# Tuning a minibinder against a DUF2185 protein

The target was a DUF2185 domain-containing protein from Gammaproteobacteria. Its binding site combined strands bearing aromatic and aliphatic side chains with loops rich in acidic residues.

Target sequence: MKFNDNYGVYVCPHVFNQESPVFVCVRDPDGDWQFFCHDEECPENSEPHLIGVGHLTEADPSINELTTLAPNTFAERQSPEEPWLFGEIE

Starting minibinder, 88 residues: RFNLGETQAGRNPTMMLFRFIQLALLEGSLEEAVRRAAARFPQFDEALIREIARIYVANLRENGRFTEYQLSELEEIVRRLKRRLGLQ

A model of the two together, with the target as the first chain:
Amino acid sequence: MKFNDNYGVYVCPHVFNQESPVFVCVRDPDGDWQFFCHDEECPENSEPHLIGVGHLTEADPSINELTTLAPNTFAERQSPEEPWLFGEIE
Amino acid sequence: RFNLGETQAGRNPTMMLFRFIQLALLEGSLEEAVRRAAARFPQFDEALIREIARIYVANLRENGRFTEYQLSELEEIVRRLKRRLGLQ
Repeated sequence: MKFNDNYGVYVCPHVFNQESPVFVCVRDPDGDWQFFCHDEECPENSEPHLIGVGHLTEADPSINELTTLAPNTFAERQSPEEPWLFGEIE
Repeated sequence: RFNLGETQAGRNPTMMLFRFIQLALLEGSLEEAVRRAAARFPQFDEALIREIARIYVANLRENGRFTEYQLSELEEIVRRLKRRLGLQ
């Protein structure tokens, strides 16, 4: 299964500007996906971009593995070569 | 570690509105998207919501993709549209 390329997602500036791969994905309680770099301060402090997810999946097909992420949960990985690990947002 | 429950996007109604309109346009017509967004976001005028939806439709028609926006750009679009529409 894969995302529709025009499906809107939020992305931090560091991922948007291609300065970092995606390290963290959050699906919030409303069901929206947010993608972040490895900086733990980024989710709270960085101004997001609204993009079509195709910009991410084209560069990294492993993003499509996250289509099944449940609301109020997250996925993270230690590098682009490592599998996604899943958790719940408290 | 990190607090994923307090993201900038999750705290910004403008961001949420644009995202919702984009989703609704993938699922149905412009008029249905406007109706759904107006119901979900009663703090925004239907006229404003319609103009935002028209922007996305035009973007998709012209470029085959929705335009990418930073939060500050979305807020500027809203300010400009409110001024044009005579909204507060």

All structures and effects on binding were computed with a model, not measured.

Initially, the binder's N-terminal loop lay across target F36 and P43, its first helix faced target Y7 and Y10, and its residues 68–72 followed target E47 to H55. Each variant was made from the best design so far and compared with it.

## 1. L60S

With L60S, the design was predicted to bind far worse. Binder L60, in helix 3, had only grazed target N6, and the variant could not be placed reliably on the target. So slight a contact explains little, but leucine may have supported the binder's fold in a way that small, polar serine could not.

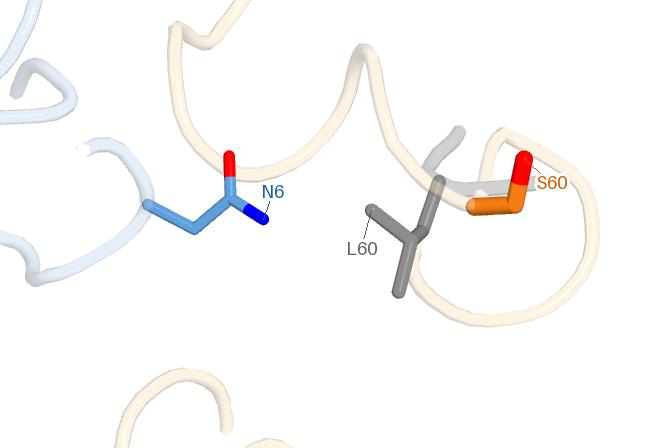
L60S near target N6, with the old side chain in gray, the new one in orange and the target residue in blue. These views use one predicted model apiece and draw its polar contacts as dashes; only those that persist from model to model count as bonds in the text.

## 2. L4R and E68D

Pairing L4R with E68D left predicted binding about the same. Binder L4 had rested against target V24, V26, P43, F74 and I89, a hydrophobic patch ill suited to charge, and arginine found no lasting partner. In another binder loop, the shorter D68 lost target H55 but hydrogen-bonded to the G52 backbone. The contacts do not explain why these losses cost so little. Neither mutation was kept.

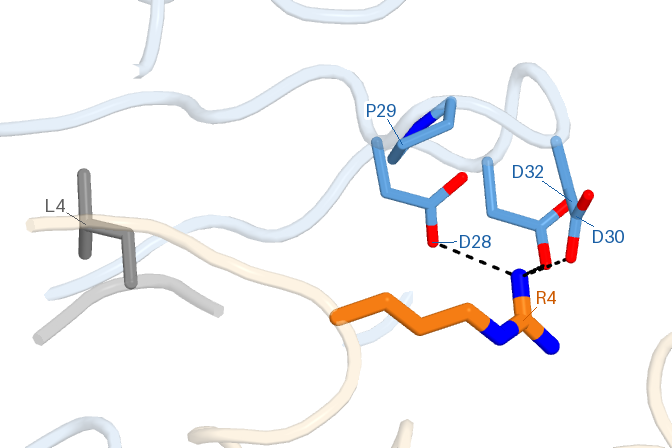
L4R with target D28, P29, D30 and D32, the old binder superimposed on the new pose.

## 3. N3I

The N3I variant was expected to be a weaker binder. N3, in the binder's N-terminal loop, had made only glancing contact with target P43 and E44, and with isoleucine the binding pose became uncertain. A polar residue may better suit this acidic neighborhood or the shape of the loop.

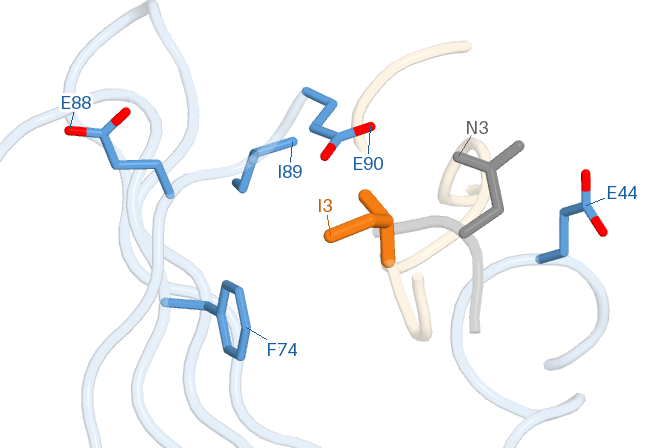
N3I overlaid on the earlier design's pose, with target E44, F74 and E88 to E90.

## 4. R1K

The modelled interface deteriorated sharply with R1K. At the binder's tip, R1 had touched target E40 and formed a salt bridge with E76, whereas the lysine variant had no dependable pose. Lysine retains the positive charge, so loss of charge cannot explain the drop.

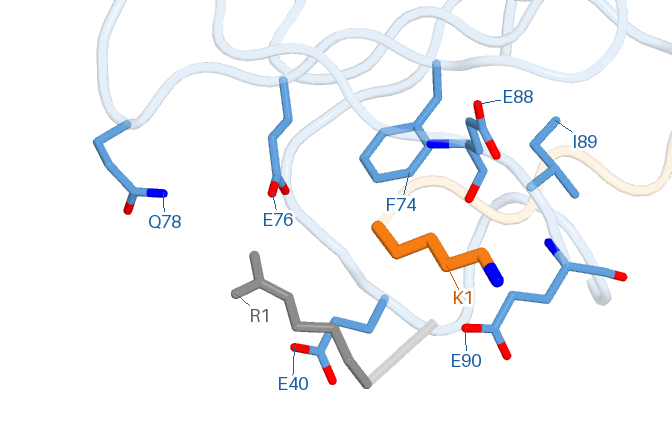
R1K overlaid on the earlier design's pose, with target residues including E40, F74 and E76.

## 5. F18L

F18L was predicted to bind much worse. Binder F18, in helix 1, had only brushed target L50, and the variant's placement was unreliable. As with binder L60, the effect may have been indirect, with the aromatic ring bracing the binder's own structure.

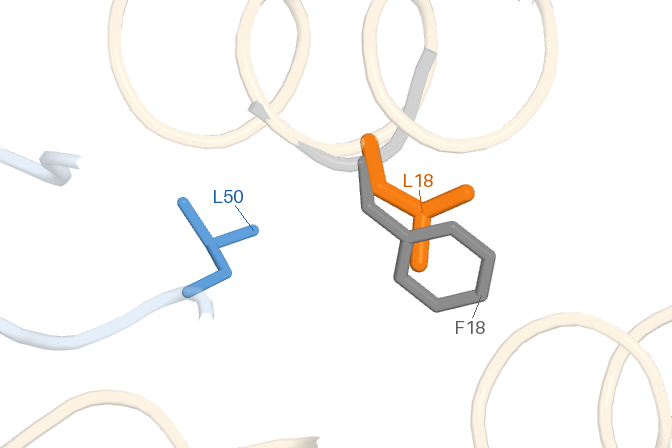
F18L beside target L50.

## 6. Q70S

The modelled interface improved with Q70S. In the binder loop before helix 4, glutamine had leaned against target H49. Serine kept that contact and added a hydrogen bond to target E47, while binder L71 settled against target P48. A short polar side chain plausibly let this segment fit more closely. This variant became the best design so far.

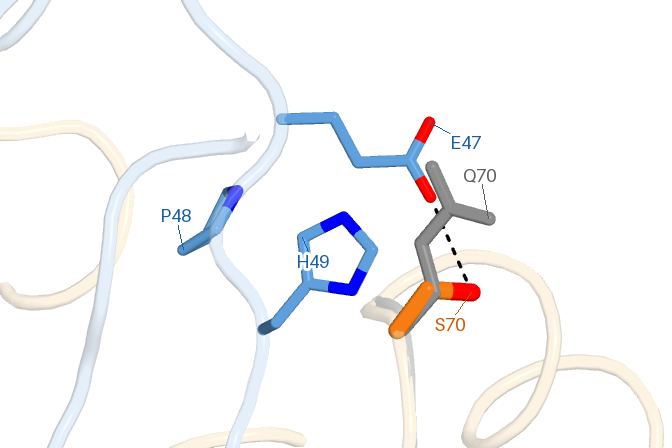
Q70S with target E47, P48 and H49.

## 7. R65Y

R65Y was expected to make a weaker binder. From its loop, binder R65 had lain against target H55 and hydrogen-bonded to it, while tyrosine only skimmed target N6. The rigid ring probably could not reproduce the reach of the flexible arginine.

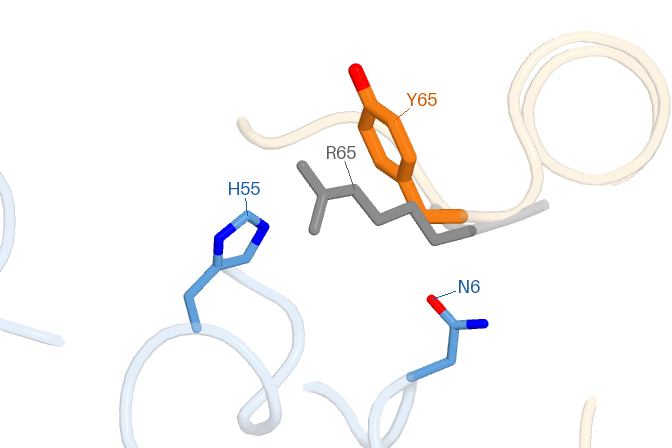
R65Y with target N6 and H55.

## 8. F2Y and R65Y

Together, F2Y and R65Y were predicted to worsen binding. In the binder's N-terminal loop, Y2 kept most of phenylalanine's contacts and added hydrogen bonds to the backbone of target C37 and H38. However, binder Y65 again lost target H55, and binder L26 left target Y7. Since R65Y was unfavorable alone, it could account for the decline, which F2Y did not offset.

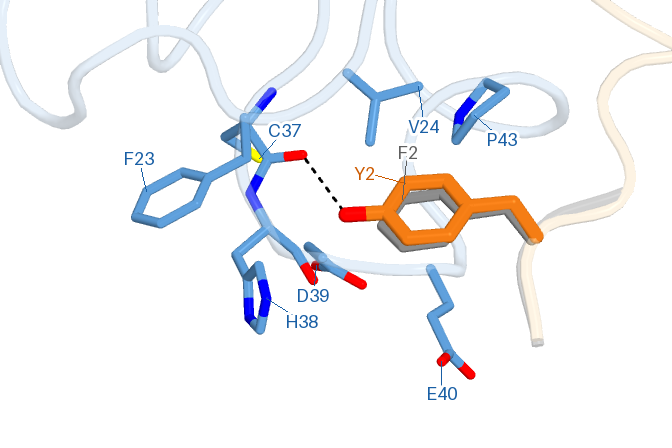
F2Y among target residues including V24, C37, H38, E40 and P43.

## 9. E6R and E68D

Combining E6R and E68D made little difference to the modelled interface. Binder loop residue E6 had sat close to the like charge of target E44. Arginine removed that repulsion but hardly reached target P43 or E44. Binder D68 kept target I51 and exchanged F16 and H55 for a hydrogen bond to the G52 backbone. The effects may have been small or may have cancelled, and the pair was set aside.

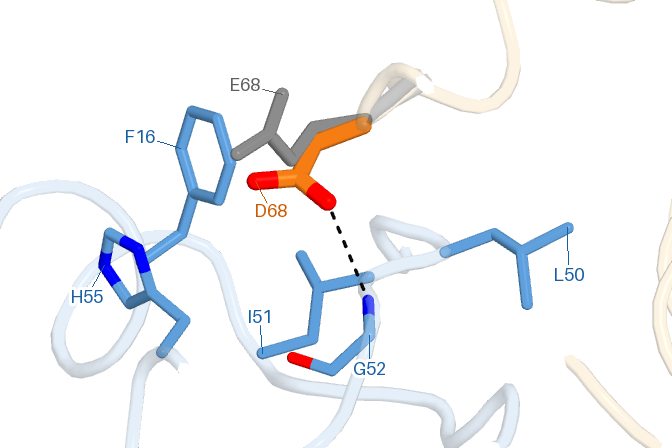
E68D with target F16, L50, I51, G52 and H55.

## 10. F2R

Predicted binding held roughly steady with F2R. Binder F2 had contacted target V24, H38, D39, E40 and P43. Arginine stayed against V24 and E40, hydrogen-bonded to the H38 backbone and formed a salt bridge with target E76. Polar gains seem to have balanced lost packing, and phenylalanine was retained.

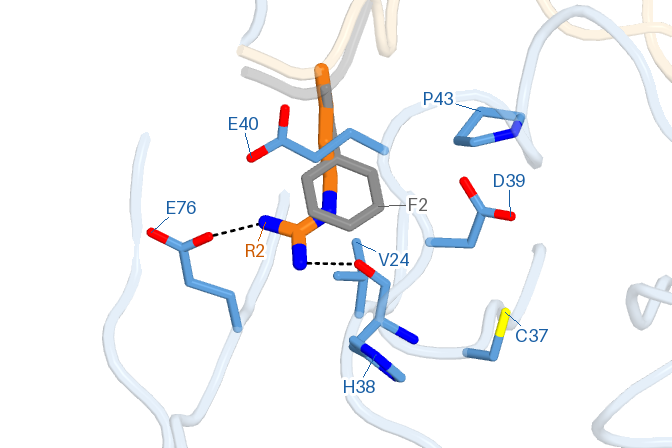
F2R with target residues including V24, H38, E40 and E76.

## 11. M16R

The M16R variant was expected to be a far stronger binder. In binder helix 1, methionine had scarcely reached target Y10 and D30, whereas arginine formed salt bridges with target D28, D30 and D32. Placing a positive charge against this acidic cluster likely drove the gain, although nonpolar contacts also shifted elsewhere. M16R was carried forward with Q70S.

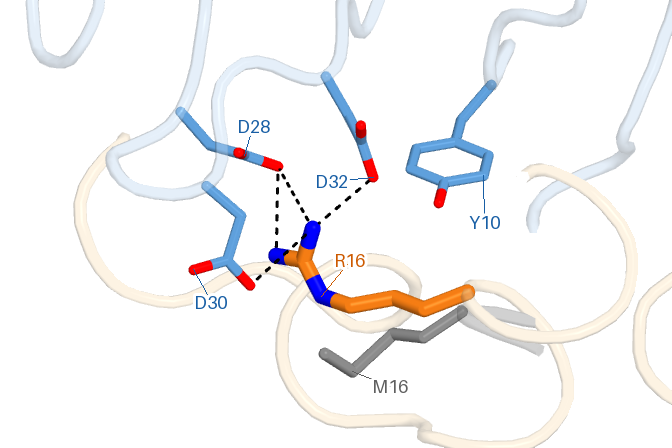
M16R with target Y10, D28, D30 and D32.

## 12. Q8R and L23Q

With Q8R and L23Q, the design was predicted to bind better. Binder loop position 8 kept its backbone hydrogen bond with target P43, while its other bond moved from the E44 backbone to that of N45. The arginine lay along target S46, E47 and P48, where its charge may have suited the acidic surroundings. In helix 1, binder Q23 touched target Y7 as leucine had. Neither mutation was tested alone, so the credit could not be assigned, and both joined the best design so far.

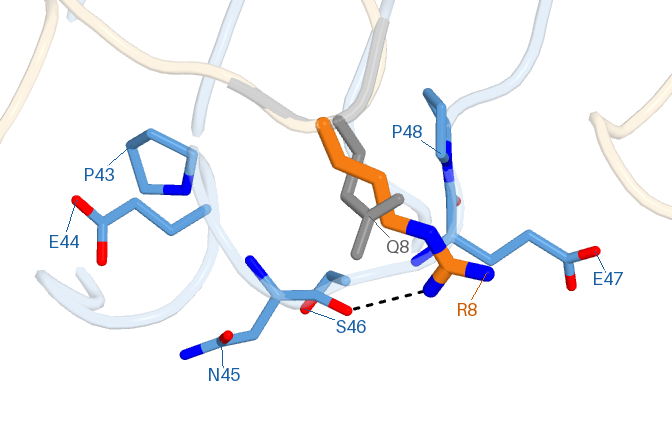
Q8R alongside target P43 to P48.

## 13. F2H

F2H left the expected binding strength essentially unchanged. Histidine in the binder's N-terminal loop gave up phenylalanine's contacts around target V24 and H38 and hydrogen-bonded to target E90 instead. As with F2R, this suggested a position that could accept different partners. The mutation was not kept.

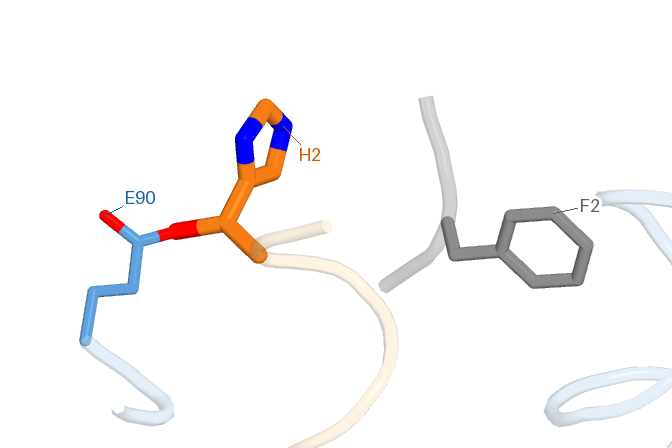
F2H with target E90, the old binder superimposed on the new pose.

## 14. S70R

The modelled interface deteriorated with S70R. At this stage binder S70 simply rested against target E47 and H49, as did arginine. Elsewhere, some contacts formed, but binder Q22 lost target L50 and binder E68 lost its bond to target G52. Serine had now outperformed both glutamine and arginine, suggesting that small size mattered more here than a charge complementary to target E47.

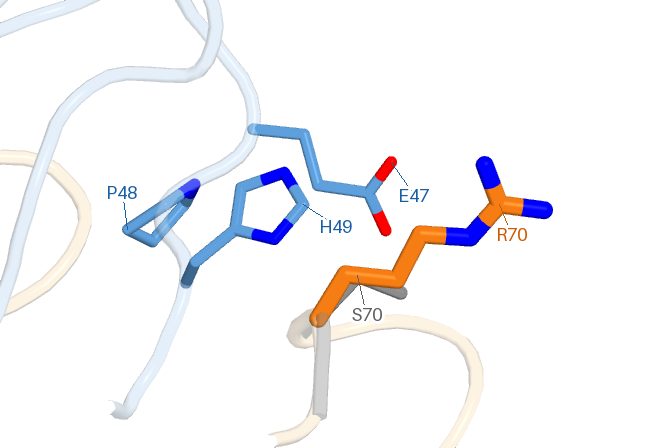
S70R with target E47, P48 and H49.

## 15. R1N

The R1N variant was predicted to bind about as well as the best design so far. Binder R1 by now made only faint contact with target E40, to which N1 hydrogen-bonded through its backbone. Arginine was therefore dispensable in this background, perhaps because its salt bridge to target E76, present when R1K was tried, had already gone. R1N was not carried forward.

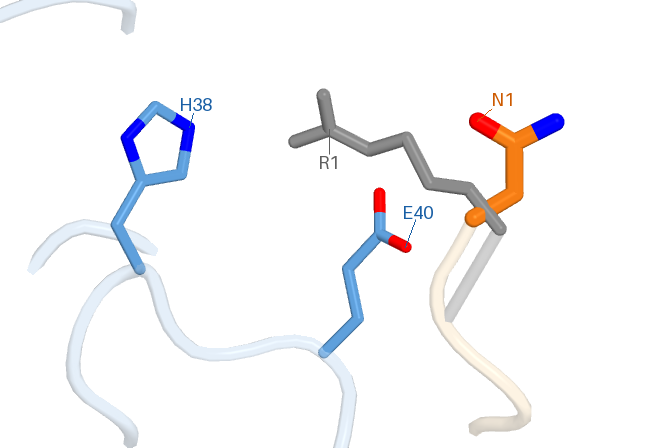
R1N with target H38 and E40.

## 16. L71V

L71V gave what was expected to be a weaker binder. In binder helix 4, valine preserved leucine's backbone hydrogen bond and packing with target P48 and also touched E47, while binder Q22 lost target L50. The local contacts do not explain the decline, though valine's branching near the backbone generally suits helices less well.

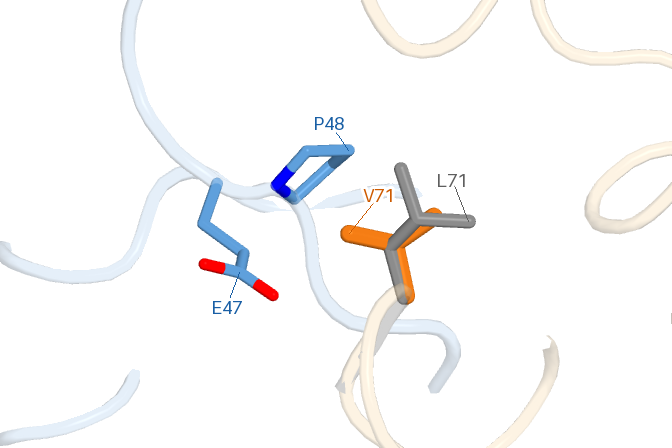
L71V with target E47 and P48.

## 17. A9I

Predicted binding worsened with A9I. Binder loop residue A9 had nestled against target Y10 and P48, and isoleucine reached Q34 as well. Despite other added contacts, binder R8, Q22 and E68 lost interactions with target E47, L50 and G52, respectively. The extra bulk may have nudged the binder out of a snug fit.

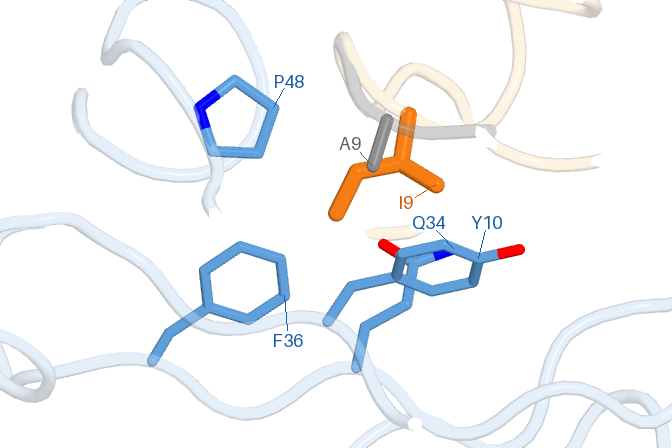
A9I with target Y10, Q34, F36 and P48.

## 18. G64E and E68L

When G64E and E68L were combined, the modelled interface deteriorated. In the binder loop before helix 4, G64 had lightly touched target N6, and glutamate found no stable partner. Binder L68 lay against target F16 and I51 but lost glutamate's hydrogen bonds to G52 and H55. Those missing bonds, the loss of glycine's flexibility, or both could have been responsible.

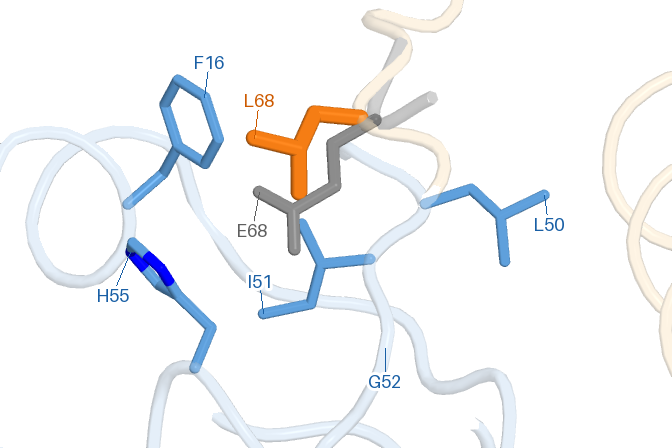
E68L with target F16, L50, I51, G52 and H55.

## What this target wants from a binder

The best design overall carried Q8R, M16R, L23Q and Q70S. It was predicted to bind far better than the start, with a confidently modelled interface.

Final sequence: RFNLGETRAGRNPTMRLFRFIQQALLEGSLEEAVRRAAARFPQFDEALIREIARIYVANLRENGRFTEYSLSELEEIVRRLKRRLGLQ

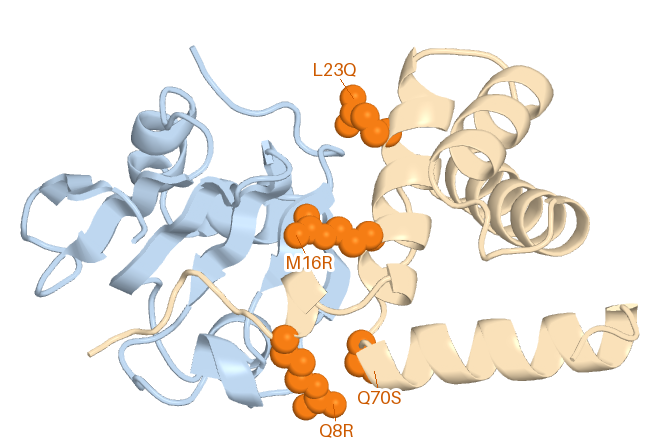
The final complex, with the target in pale blue, the binder in pale orange and side chains that differ from the start as orange spheres.

Above all, the predictions favored positive charge facing target D28, D30 and D32, supplied by binder R16 alongside R19 and R40. Binder M15 provided nonpolar contact with target Y10, P48 and L50, while the backbones of binder R8, Y69 and L71 paired with those of target P43, L50 and P48. Around these contacts, the preferred binder residues were small ones at 9 and 70, leucine at 71, and R8 together with Q23. An acidic side chain at 68 maintained hydrogen bonding, although that position was changed only in pairs.

The predictions argued against added bulk at binder positions 9 and 70, isoleucine at 3, tyrosine at 65, and shrinking F18 or L60 despite their marginal contact with the target. Position 2 was tolerant, whereas position 1 accepted asparagine in a later design but not lysine in the starting one. Arginine was not a general remedy for this acidic surface: it helped most clearly where it reached a cluster of carboxylates.